Interviewer: The target is RelE, a bacterial toxin that cuts messenger RNA on the ribosome. The binder is a 92-residue miniprotein.

Target sequence, RelE: MAYTVEFLKTAEEELAKLPKEAQRQIIKKVEVLRNDPRPPVAKQLKSAEKFLRLRVGDYRVIYLVEGKHLVVLVVSIGDRKDIYDRLEELSSRVKKWRHTKA

Starting binder sequence: MSSAEKQAAEIKSRPAFKGIKDEEAKAKILEIAARLGEIEDEKDREKKARMIKEAQKAAKEARKKYTSPNAKAGIDELDRLLDVKAYLVQFQ

Co-folded model of the target and the binder:
């Protein structure tokens, strides 16, 4: 069964700030997750939310797999240097998103 | 507060928006921002796609009409957000 891919509003805003070619590359990689949500190239991060990370050029896509609703949630997109410093903030955003699914 | 109201309020609060002197440009930018909020709330994929295309058209026409640097920057930001939504609606 294929997963639905969702982006947090903040992740959409982050994506919109990137160059168009980076946007296209990120979208192509994320589309693969619909049928393969935990590909070998995705790294699980040491975080309470069990975030996964895809590398796309100089950028990182932080996402999680919510199996209860068959959702791949893209949580954040950012430069490789900055994205890991924000994991606590990202956890807070995910908690808010989960309340909208109840 | 509706998503349209929240989006318009968010744009109003930005220093770059406050730097726009043309009141007609400000009003158009806020109108398009409100459409972004309406798009966010729309559940019907086909209707959402049509709303996105109409908002993109409005942003492109505004880009031709309002030429000050601050107005261009505000309109370009909205256009970038609309392009992302157009892309994402395709795989919902």
């Amino acid at each position: 069964m294929a997963y639905t891919v969702e982006f947090l509003k903040t992740a959409e805003e982050e994506l919109a700030k990137l160059p168009k070619e980076a946007q296209r590359q990120i979208i192509k990689k994320v589309e693969v997750l619909r049928n393969d949500p935990r590909p070998p190239v995705a790294k699980q991060l040491k975080s309470a939310e069990k975030f996964l990370r895809l590398r796309v050029g100089d950028y990182r896509v932080i996402y999680l797999v919510e199996g209860k609703h068959l959702v791949v949630l893209v949580v954040s997109i950012g430069d490789r240097k900055d994205i890991y410093d924000r994991l606590e903030e990202l956890s807070s955003r995910v908690k808010k998103w989960r309340h909208t699914k109840a | 507060m509706s998503s349209a109201e929240k989006q318009a309020a968010e744009i109003k609060s930005r220093p770059a928006f406050k730097g726009i002197k043309d009141e007609e440009a400000k009003a158009k930018i806020l109108e398009i921002a409100a459409r972004l909020g309406e798009i966010e709330d729309e559940k019907d994929r086909e209707k959402k796609a049509r709303m996105i295309k109409e908002a993109q058209k409005a942003a492109k026409e505004a880009r031709k009409k309002y030429t000050s640097p601050n107005a261009k920057a505000g309109i370009d930001e909205l256009d970038r957000l609309l392009d992302v939504k157009a892309y994402l609606v395709q795989f919902q």

How does the starting design sit?

Designer: Everything here, poses and binding effects alike, is a computed prediction; nothing has been measured. In the model, the binder's last helix, helix 5, does most of the work, lying against the target's helices and a strand. Its Leu81 packs against the target's Glu13 and Ala16, and Val84 against Glu12, Leu15 and Ala16. Tyr87 covers Ile27, Leu88 meets Phe7 and Glu12, and Phe91 reaches Val5, Phe7, Glu31 and Arg34. Two salt bridges join in: binder Asp83 with target Lys20, and binder Lys85 with target Glu12. Helices 1 and 3 add a little at the edge, where binder Gln7 hydrogen-bonds to target Lys9, while binder Glu10 and Glu40 sit near target glutamates. Each step is compared with the template, the best design so far.

Interviewer: The first step pairs R80F with K85N. What is at stake?

Designer: Binder Arg80 only grazes the target's Ala16, while Lys85 holds the salt bridge with Glu12. Computed binding goes down by a large margin, so the template stays. The model finds no reliable placement for either new side chain. Asparagine is neutral and cannot keep the salt bridge, which may contribute, but the two mutations cannot be separated.

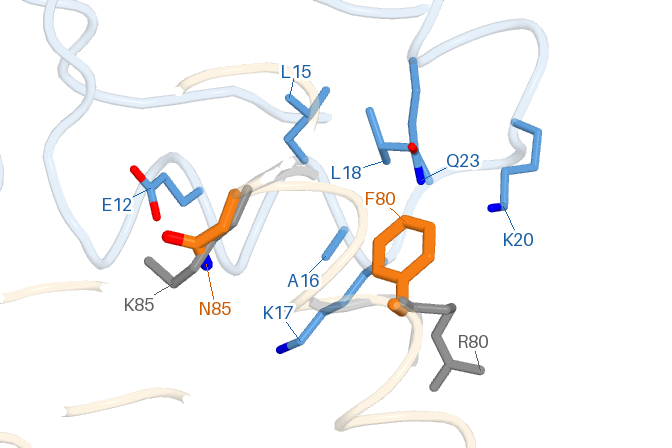
R80F and K85N, with the old binder side chains in gray, the new ones in orange and target residues including Glu12, Ala16 and Lys20 in blue. Throughout, dashed lines are the polar contacts of just the one model drawn; only those that persist from model to model count as bonds in the text.

Interviewer: Next, R80K together with L88H.

Designer: Arg80 has that same light touch on Ala16, and binder Leu88 packs on the target's Phe7 and Glu12. The pair is far inferior by the score, and the template is unchanged. Again no dependable pose emerges. Histidine is more polar than leucine, so it is probably a poorer partner for Phe7, though R80K could share the blame.

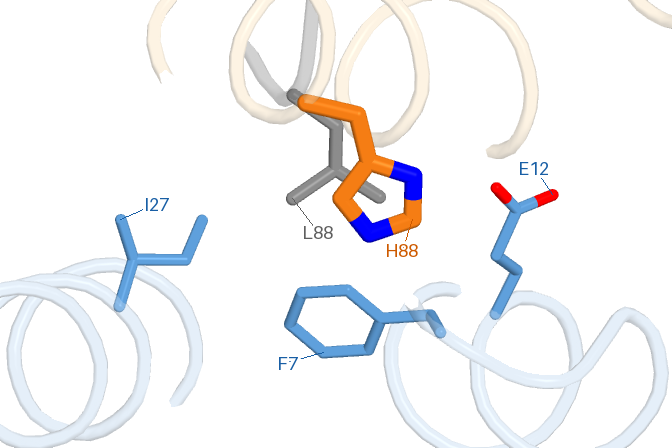
L88H beside the target's Phe7, Glu12 and Ile27.

Interviewer: L88H returns, this time with E10Q.

Designer: Binder Glu10, on helix 1, sits close to the target's Glu13, a like-charge pairing that glutamine would relieve. Leu88 has the contacts just described. This double mutant is predicted to bind much worse, and the template holds. The new contacts cannot be read with confidence. L88H is common to both failed pairs, which casts suspicion on it without proving the case.

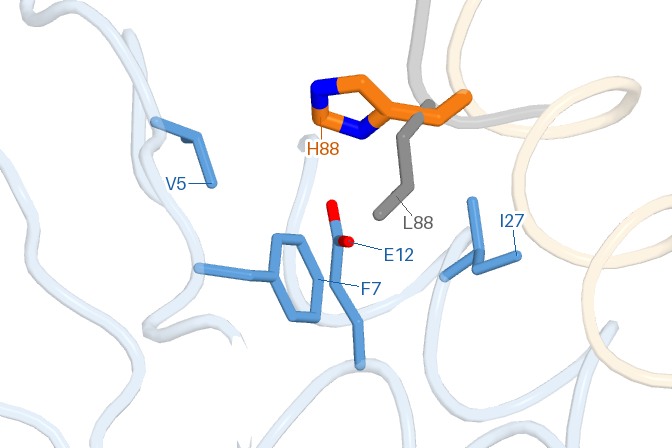
L88H with the target's Val5, Phe7, Glu12 and Ile27.

Interviewer: Then a single mutation near the end of helix 5: F91K.

Designer: Phe91 packs on the target's Val5, Phe7, Glu31 and Arg34, and its backbone hydrogen-bonds to Arg34. With lysine there, predicted affinity is lower, and the template remains. The model gives no trustworthy position for Lys91. A charged side chain is likely a poor replacement for an aromatic one beside Val5 and Phe7.

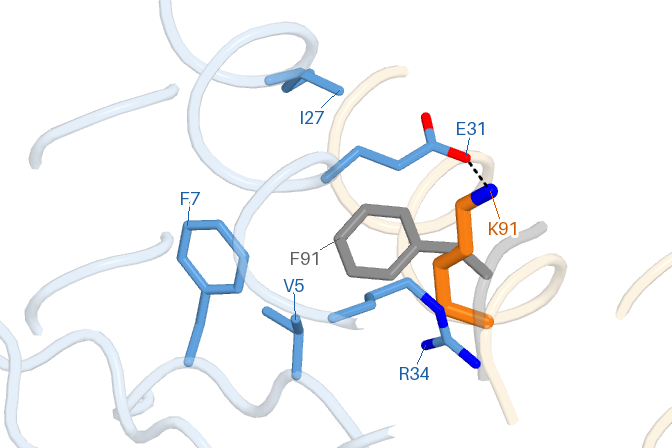
F91K among the target's Val5, Phe7, Ile27, Glu31 and Arg34.

Interviewer: What about F91Y, which keeps the ring?

Designer: It starts from the same Phe91 contacts. Computed binding is essentially level, so the template is kept. Tyr91 packs on the target's Ile27 and Glu31 and retains the backbone hydrogen bond to Arg34. Keeping an aromatic ring probably preserves enough contact to offset the added polarity.

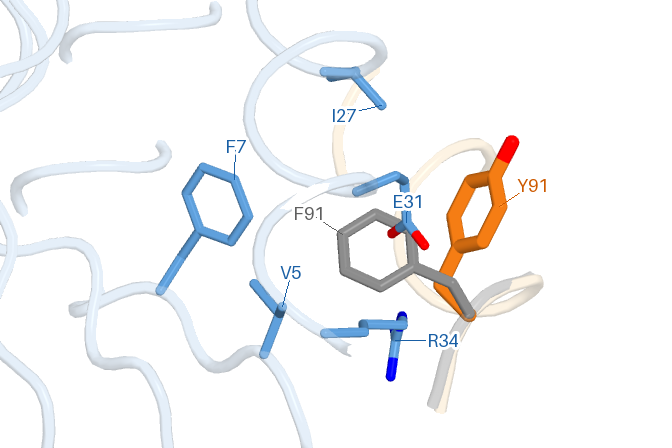
F91Y with the target's Val5, Phe7, Ile27, Glu31 and Arg34.

Interviewer: Now D83Q, which removes a charge.

Designer: Asp83 makes the salt bridge with the target's Lys20, so there is something to lose. Yet the variant is far superior by the score, and Gln83 is carried into the new template. Gln83 itself makes only light contact with Lys20 and Gln23. Elsewhere, binder Asp79 picks up a salt bridge with Lys20, and binder Glu40 gains one with Lys9. That handover may compensate for the lost charge, but the contacts do not fully explain so large a gain.

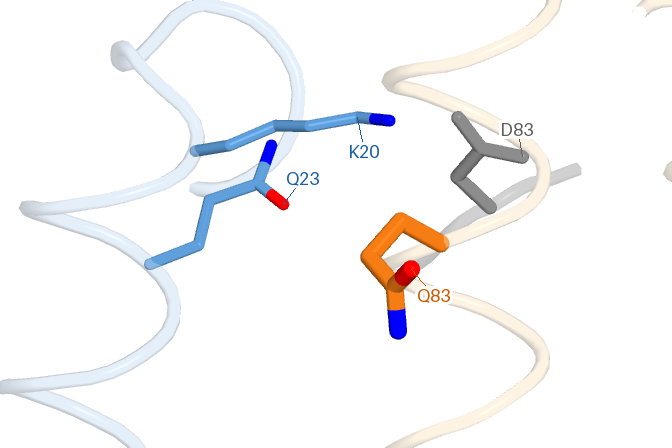
D83Q beside the target's Lys20 and Gln23.

Interviewer: On that template, L81I comes with Q90W.

Designer: Leu81 packs on the target's Ala16, and binder Gln90 lightly touches Arg34. The pair is predicted to bind better, so Ile81 and Trp90 both move into the template. Neither gains much of its own: Ile81 just brushes Ala16, and Trp90 stays at the margin of Arg34. The new contacts lie nearby, with a hydrogen bond from Arg80's backbone to the target's Gln23 and packing of Val84 on that same residue. A small shift of the helix might account for this, but which mutation matters is unclear.

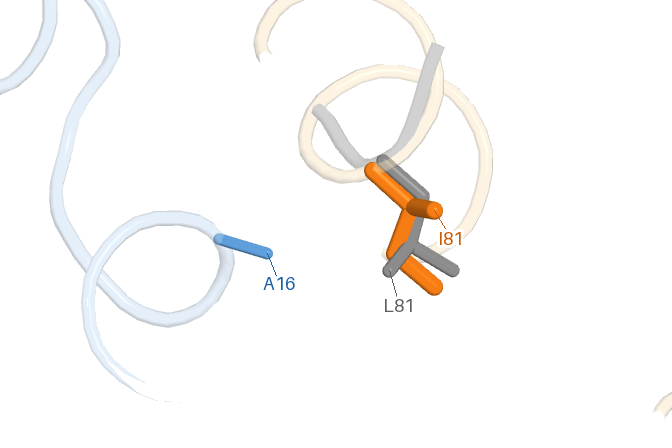
L81I next to the target's Ala16.

Interviewer: E40D and F91W follow.

Designer: Glu40, on helix 3, has its salt bridge with the target's Lys9. Phe91 now packs on Val5, Phe7, Ile27, Val30, Glu31 and Arg34. Computed binding drops sharply, and the template stands. Asp40 still lies against Lys9 but loses the salt bridge, perhaps because its side chain is shorter. Trp91 keeps most of the packing, yet contacts elsewhere disappear, including Asp79 with Lys20 and Arg80's backbone with Gln23. The cause could be either mutation.

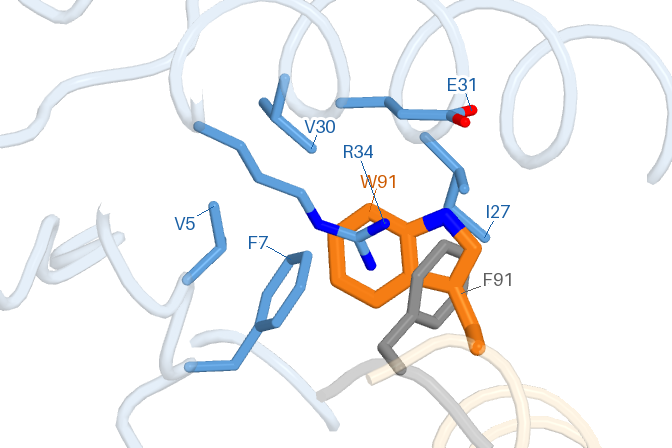
F91W with the target's Val5, Phe7, Ile27, Val30, Glu31 and Arg34.

Interviewer: The next step changes R80M and K85R at once.

Designer: In this template Arg80 does more than at the start: its side chain hydrogen-bonds to the backbone of the target's Ala16, and its own backbone bonds to Gln23. Lys85 bridges to Glu12, with the like-charged Lys9 close by. The double mutant is predicted to bind far worse, so neither mutation is kept. Its pose is too uncertain to read. Methionine cannot make arginine's side-chain hydrogen bond, a plausible part of the loss, but K85R is not tested alone.

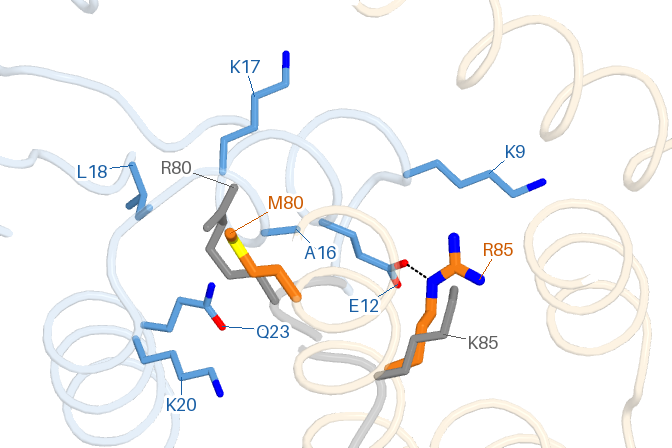
R80M and K85R near the target's Lys9, Glu12, Ala16 and Gln23.

Interviewer: And R80T by itself?

Designer: The same two Arg80 hydrogen bonds are at risk, and this time nothing else changes. Predicted affinity is much lower, and the template is untouched. Thr80 packs on Ala16, but both hydrogen bonds are gone. Threonine is small and uncharged, so it probably cannot replace what arginine's long side chain offers. This is the first clean evidence that position 80 matters.

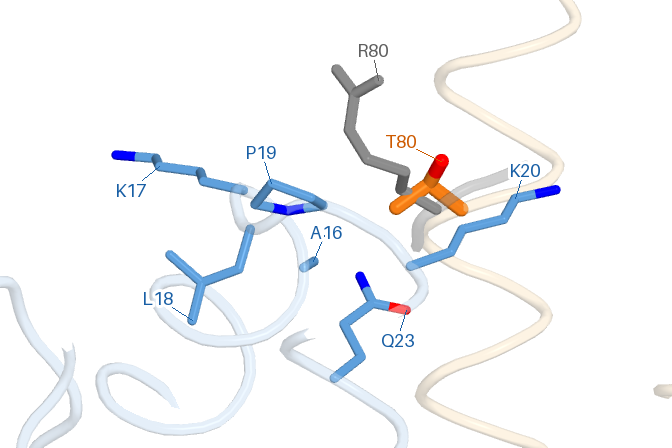
R80T with the target's Ala16, Leu18, Lys20 and Gln23.

Interviewer: I81M and W90R come together next.

Designer: Both old residues are lightly engaged, Ile81 with the target's Ala16 and Trp90 with Arg34. The pair is superior by the score, and Met81 and Arg90 join Gln83 in the template. Met81 packs properly on Ala16, while Arg90 forms a salt bridge with Glu31. Opposite charges make that second contact a sensible contributor, though the gain cannot be divided between the two.

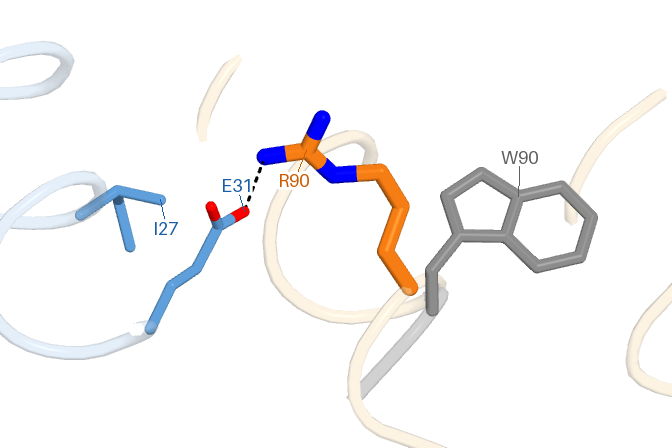
W90R beside the target's Ile27 and Glu31.

Interviewer: Then R80N, with position 81 going back through M81I.

Designer: Arg80's backbone bonds to the target's Gln23, and Met81 packs on Ala16. Computed binding falls steeply, leaving the template as it is. Asn80 only skims Ala16, Leu18, Lys20 and Gln23; Ile81 returns to a light touch; and Arg90's salt bridge with Glu31 vanishes. Asparagine's short, neutral side chain is a likely weakness, in line with R80T, but M81I may add to the loss.

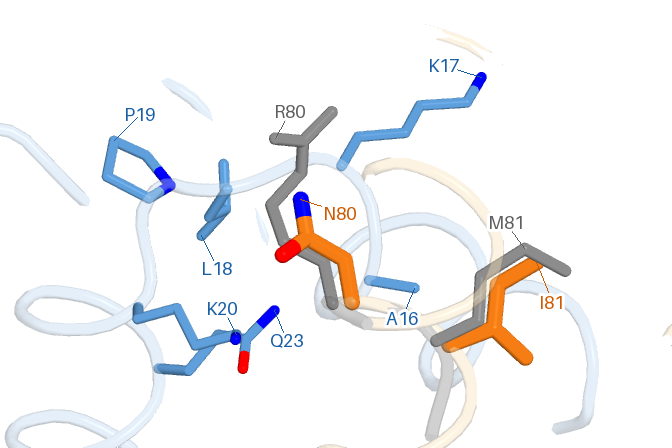
R80N and M81I near the target's Ala16, Leu18, Lys20 and Gln23.

Interviewer: M81F is paired with L88A.

Designer: Met81 sits on the target's Ala16, and Leu88 on Phe7 and Glu12. The result is far inferior by the score, and both mutations are dropped. Phe81 packs well, on Glu13 and Ala16, whereas Ala88 merely grazes Glu12 and no longer reaches Phe7. The lost hydrophobic bulk at 88 is the likelier culprit, though the pairing leaves doubt.

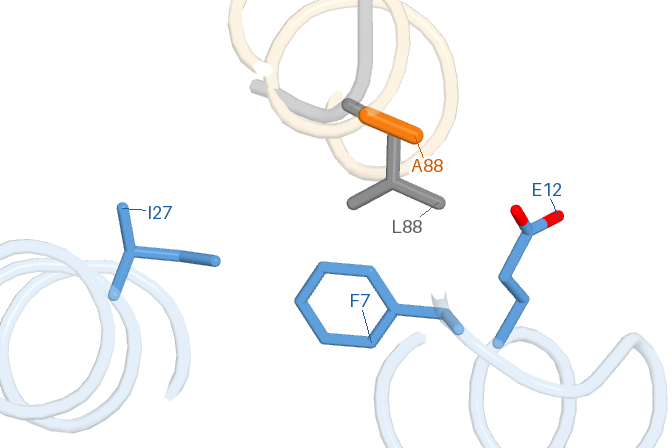
L88A with the target's Phe7, Glu12 and Ile27.

Interviewer: Q83T is a single mutation. What does Gln83 do now?

Designer: It packs on the target's Lys20. Swapping in threonine leaves predicted binding about where it was, so the template keeps glutamine. Thr83 makes only slight contact with Lys20 and Gln23. A small, neutral, polar residue seems to be tolerated here.

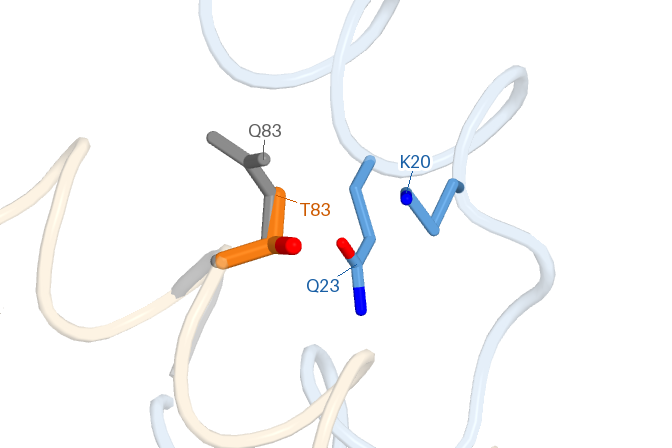
Q83T beside the target's Lys20 and Gln23.

Interviewer: Back to position 80, with R80Y alone.

Designer: The contact in play is the hydrogen bond from Arg80's backbone to the target's Gln23. The tyrosine variant is predicted to bind worse, and arginine stays. Tyr80 packs on Leu18 and Lys20, but the backbone bond is missing. New aromatic contact apparently does not make up for losing arginine.

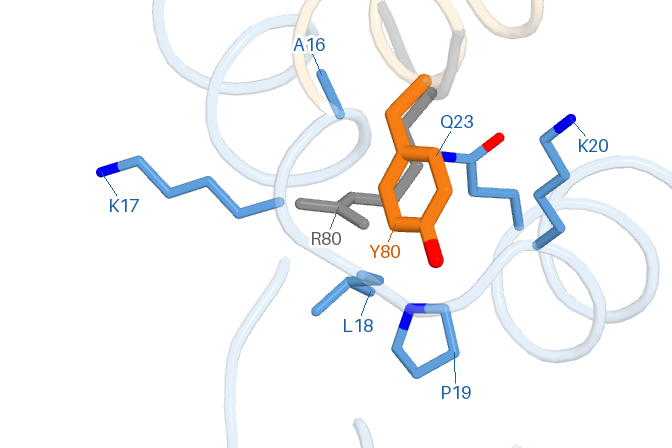
R80Y with the target's Ala16, Leu18, Pro19, Lys20 and Gln23.

Interviewer: Q83R now joins F91Y.

Designer: Gln83 packs on the target's Lys20, and Phe91 on Val5, Phe7, Ile27, Glu31 and Arg34. Computed binding goes down a long way, and the template survives. Arg83 hydrogen-bonds to Gln23 but puts its positive charge near Lys20, a probable source of repulsion. Tyr91 keeps most of its packing and hydrogen-bonds to Glu31. Salt bridges from Asp79 to Lys20 and from Arg90 to Glu31 are lost. F91Y is neutral on the starting design, which points towards Q83R without settling it.

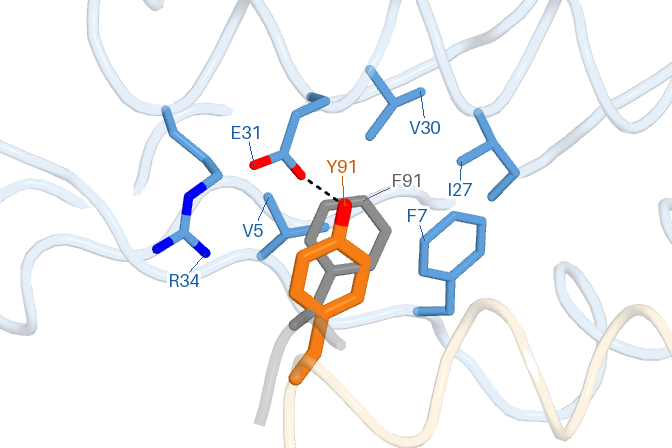
F91Y among the target's Val5, Phe7, Ile27, Glu31 and Arg34.

Interviewer: E40Q and F91M are next.

Designer: Glu40 bridges to the target's Lys9, with Glu12 close by, and Phe91 has the broad packing just listed. The outcome is practically a tie, so the template is retained. Gln40 only brushes Lys9. Met91 still packs on Val5, Phe7, Ile27 and Glu31, and its backbone bonds to Arg34. Methionine is hydrophobic, which probably helps it stand in for phenylalanine. Arg90's salt bridge disappears too, yet the score hardly moves, so that contact may count for little by itself.

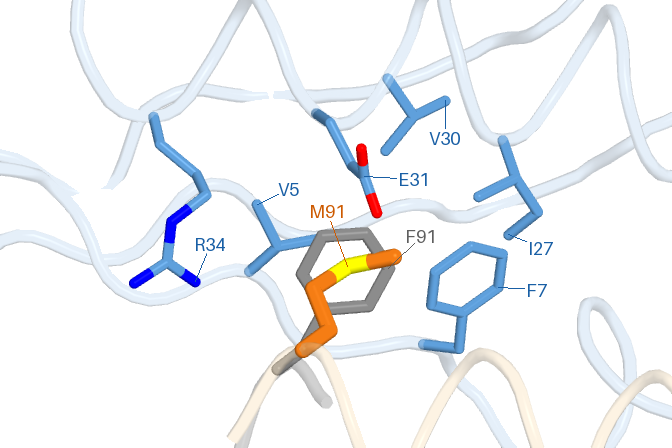
F91M with the target's Val5, Phe7, Ile27, Val30, Glu31 and Arg34.

Interviewer: Q83K puts a positive charge at 83 with no partner mutation.

Designer: It replaces Gln83's packing on the target's Lys20. By the score the variant is inferior, and glutamine remains. Lys83 lightly touches Gln23 and loses contact with Lys20, while Arg90's bridge to Glu31 goes as well. Like charges at 83 and Lys20 probably repel, which also fits the Q83R result.

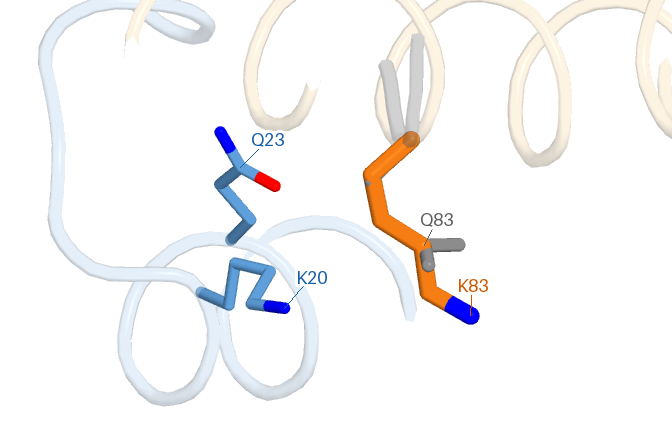
Q83K beside the target's Lys20 and Gln23.

Interviewer: And R80L with Y87M?

Designer: Arg80 offers its backbone bond to the target's Gln23, and binder Tyr87 packs on Gln23, Arg24 and Ile27. The pair is predicted to bind far worse, so the template does not change. No credible pose is available for either residue. Leucine lacks arginine's charge and polarity, a likely handicap, but Y87M removes an aromatic ring at the same time, so its share is unknown.

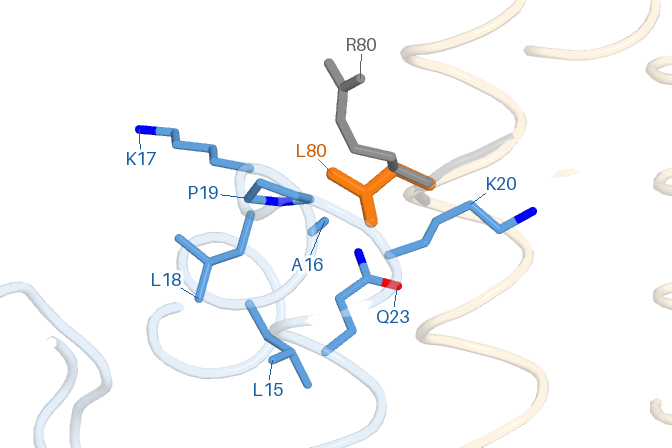
R80L near the target's Leu15, Ala16, Leu18, Lys20 and Gln23.

Interviewer: Which design finishes as the best?

Designer: The template from the I81M and W90R step. Relative to the start it carries L81M, D83Q and Q90R, and its computed binding is far better.

Final binder sequence: MSSAEKQAAEIKSRPAFKGIKDEEAKAKILEIAARLGEIEDEKDREKKARMIKEAQKAAKEARKKYTSPNAKAGIDELDRMLQVKAYLVRFQ

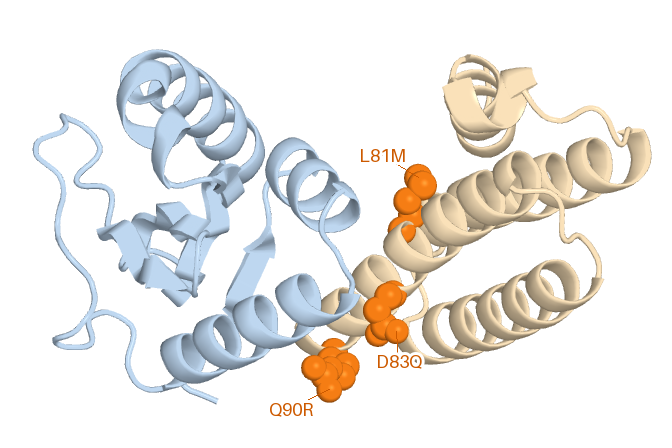
The whole final complex, with the target in pale blue, the binder in pale orange and the side chains that differ from the start as orange spheres.

Interviewer: So what does this target want from a binder?

Designer: The predictions favor a helix that sets hydrophobic side chains against the target's Val5, Phe7, Ala16 and Ile27, with matched charges around them. At 91, phenylalanine serves well; tyrosine alone and methionine paired with E40Q roughly hold level, while lysine is worse. Tryptophan there is tested only alongside E40D, so it stays unresolved. At 88, leucine looks valuable, since every step that replaces it with histidine or alanine fails badly, though always with a second mutation.

Position 80 favors arginine most consistently. Threonine and tyrosine fail alone, and phenylalanine, lysine, methionine, asparagine and leucine fail in pairs. At 83, the predictions favor a neutral polar residue, glutamine or threonine, and argue against adding positive charge beside Lys20. Aspartate, despite its salt bridge there, also scores far below glutamine, a reminder that one attractive contact does not guarantee a better interface.

At 81, methionine packs well on Ala16, and at 90, arginine can pair with Glu31, but their gains arrive together. Lys85 opposite Glu12 and Tyr87 over Ile27 are sensible to keep, though neither is tested alone. Whether any of these designs really binds RelE is unknown.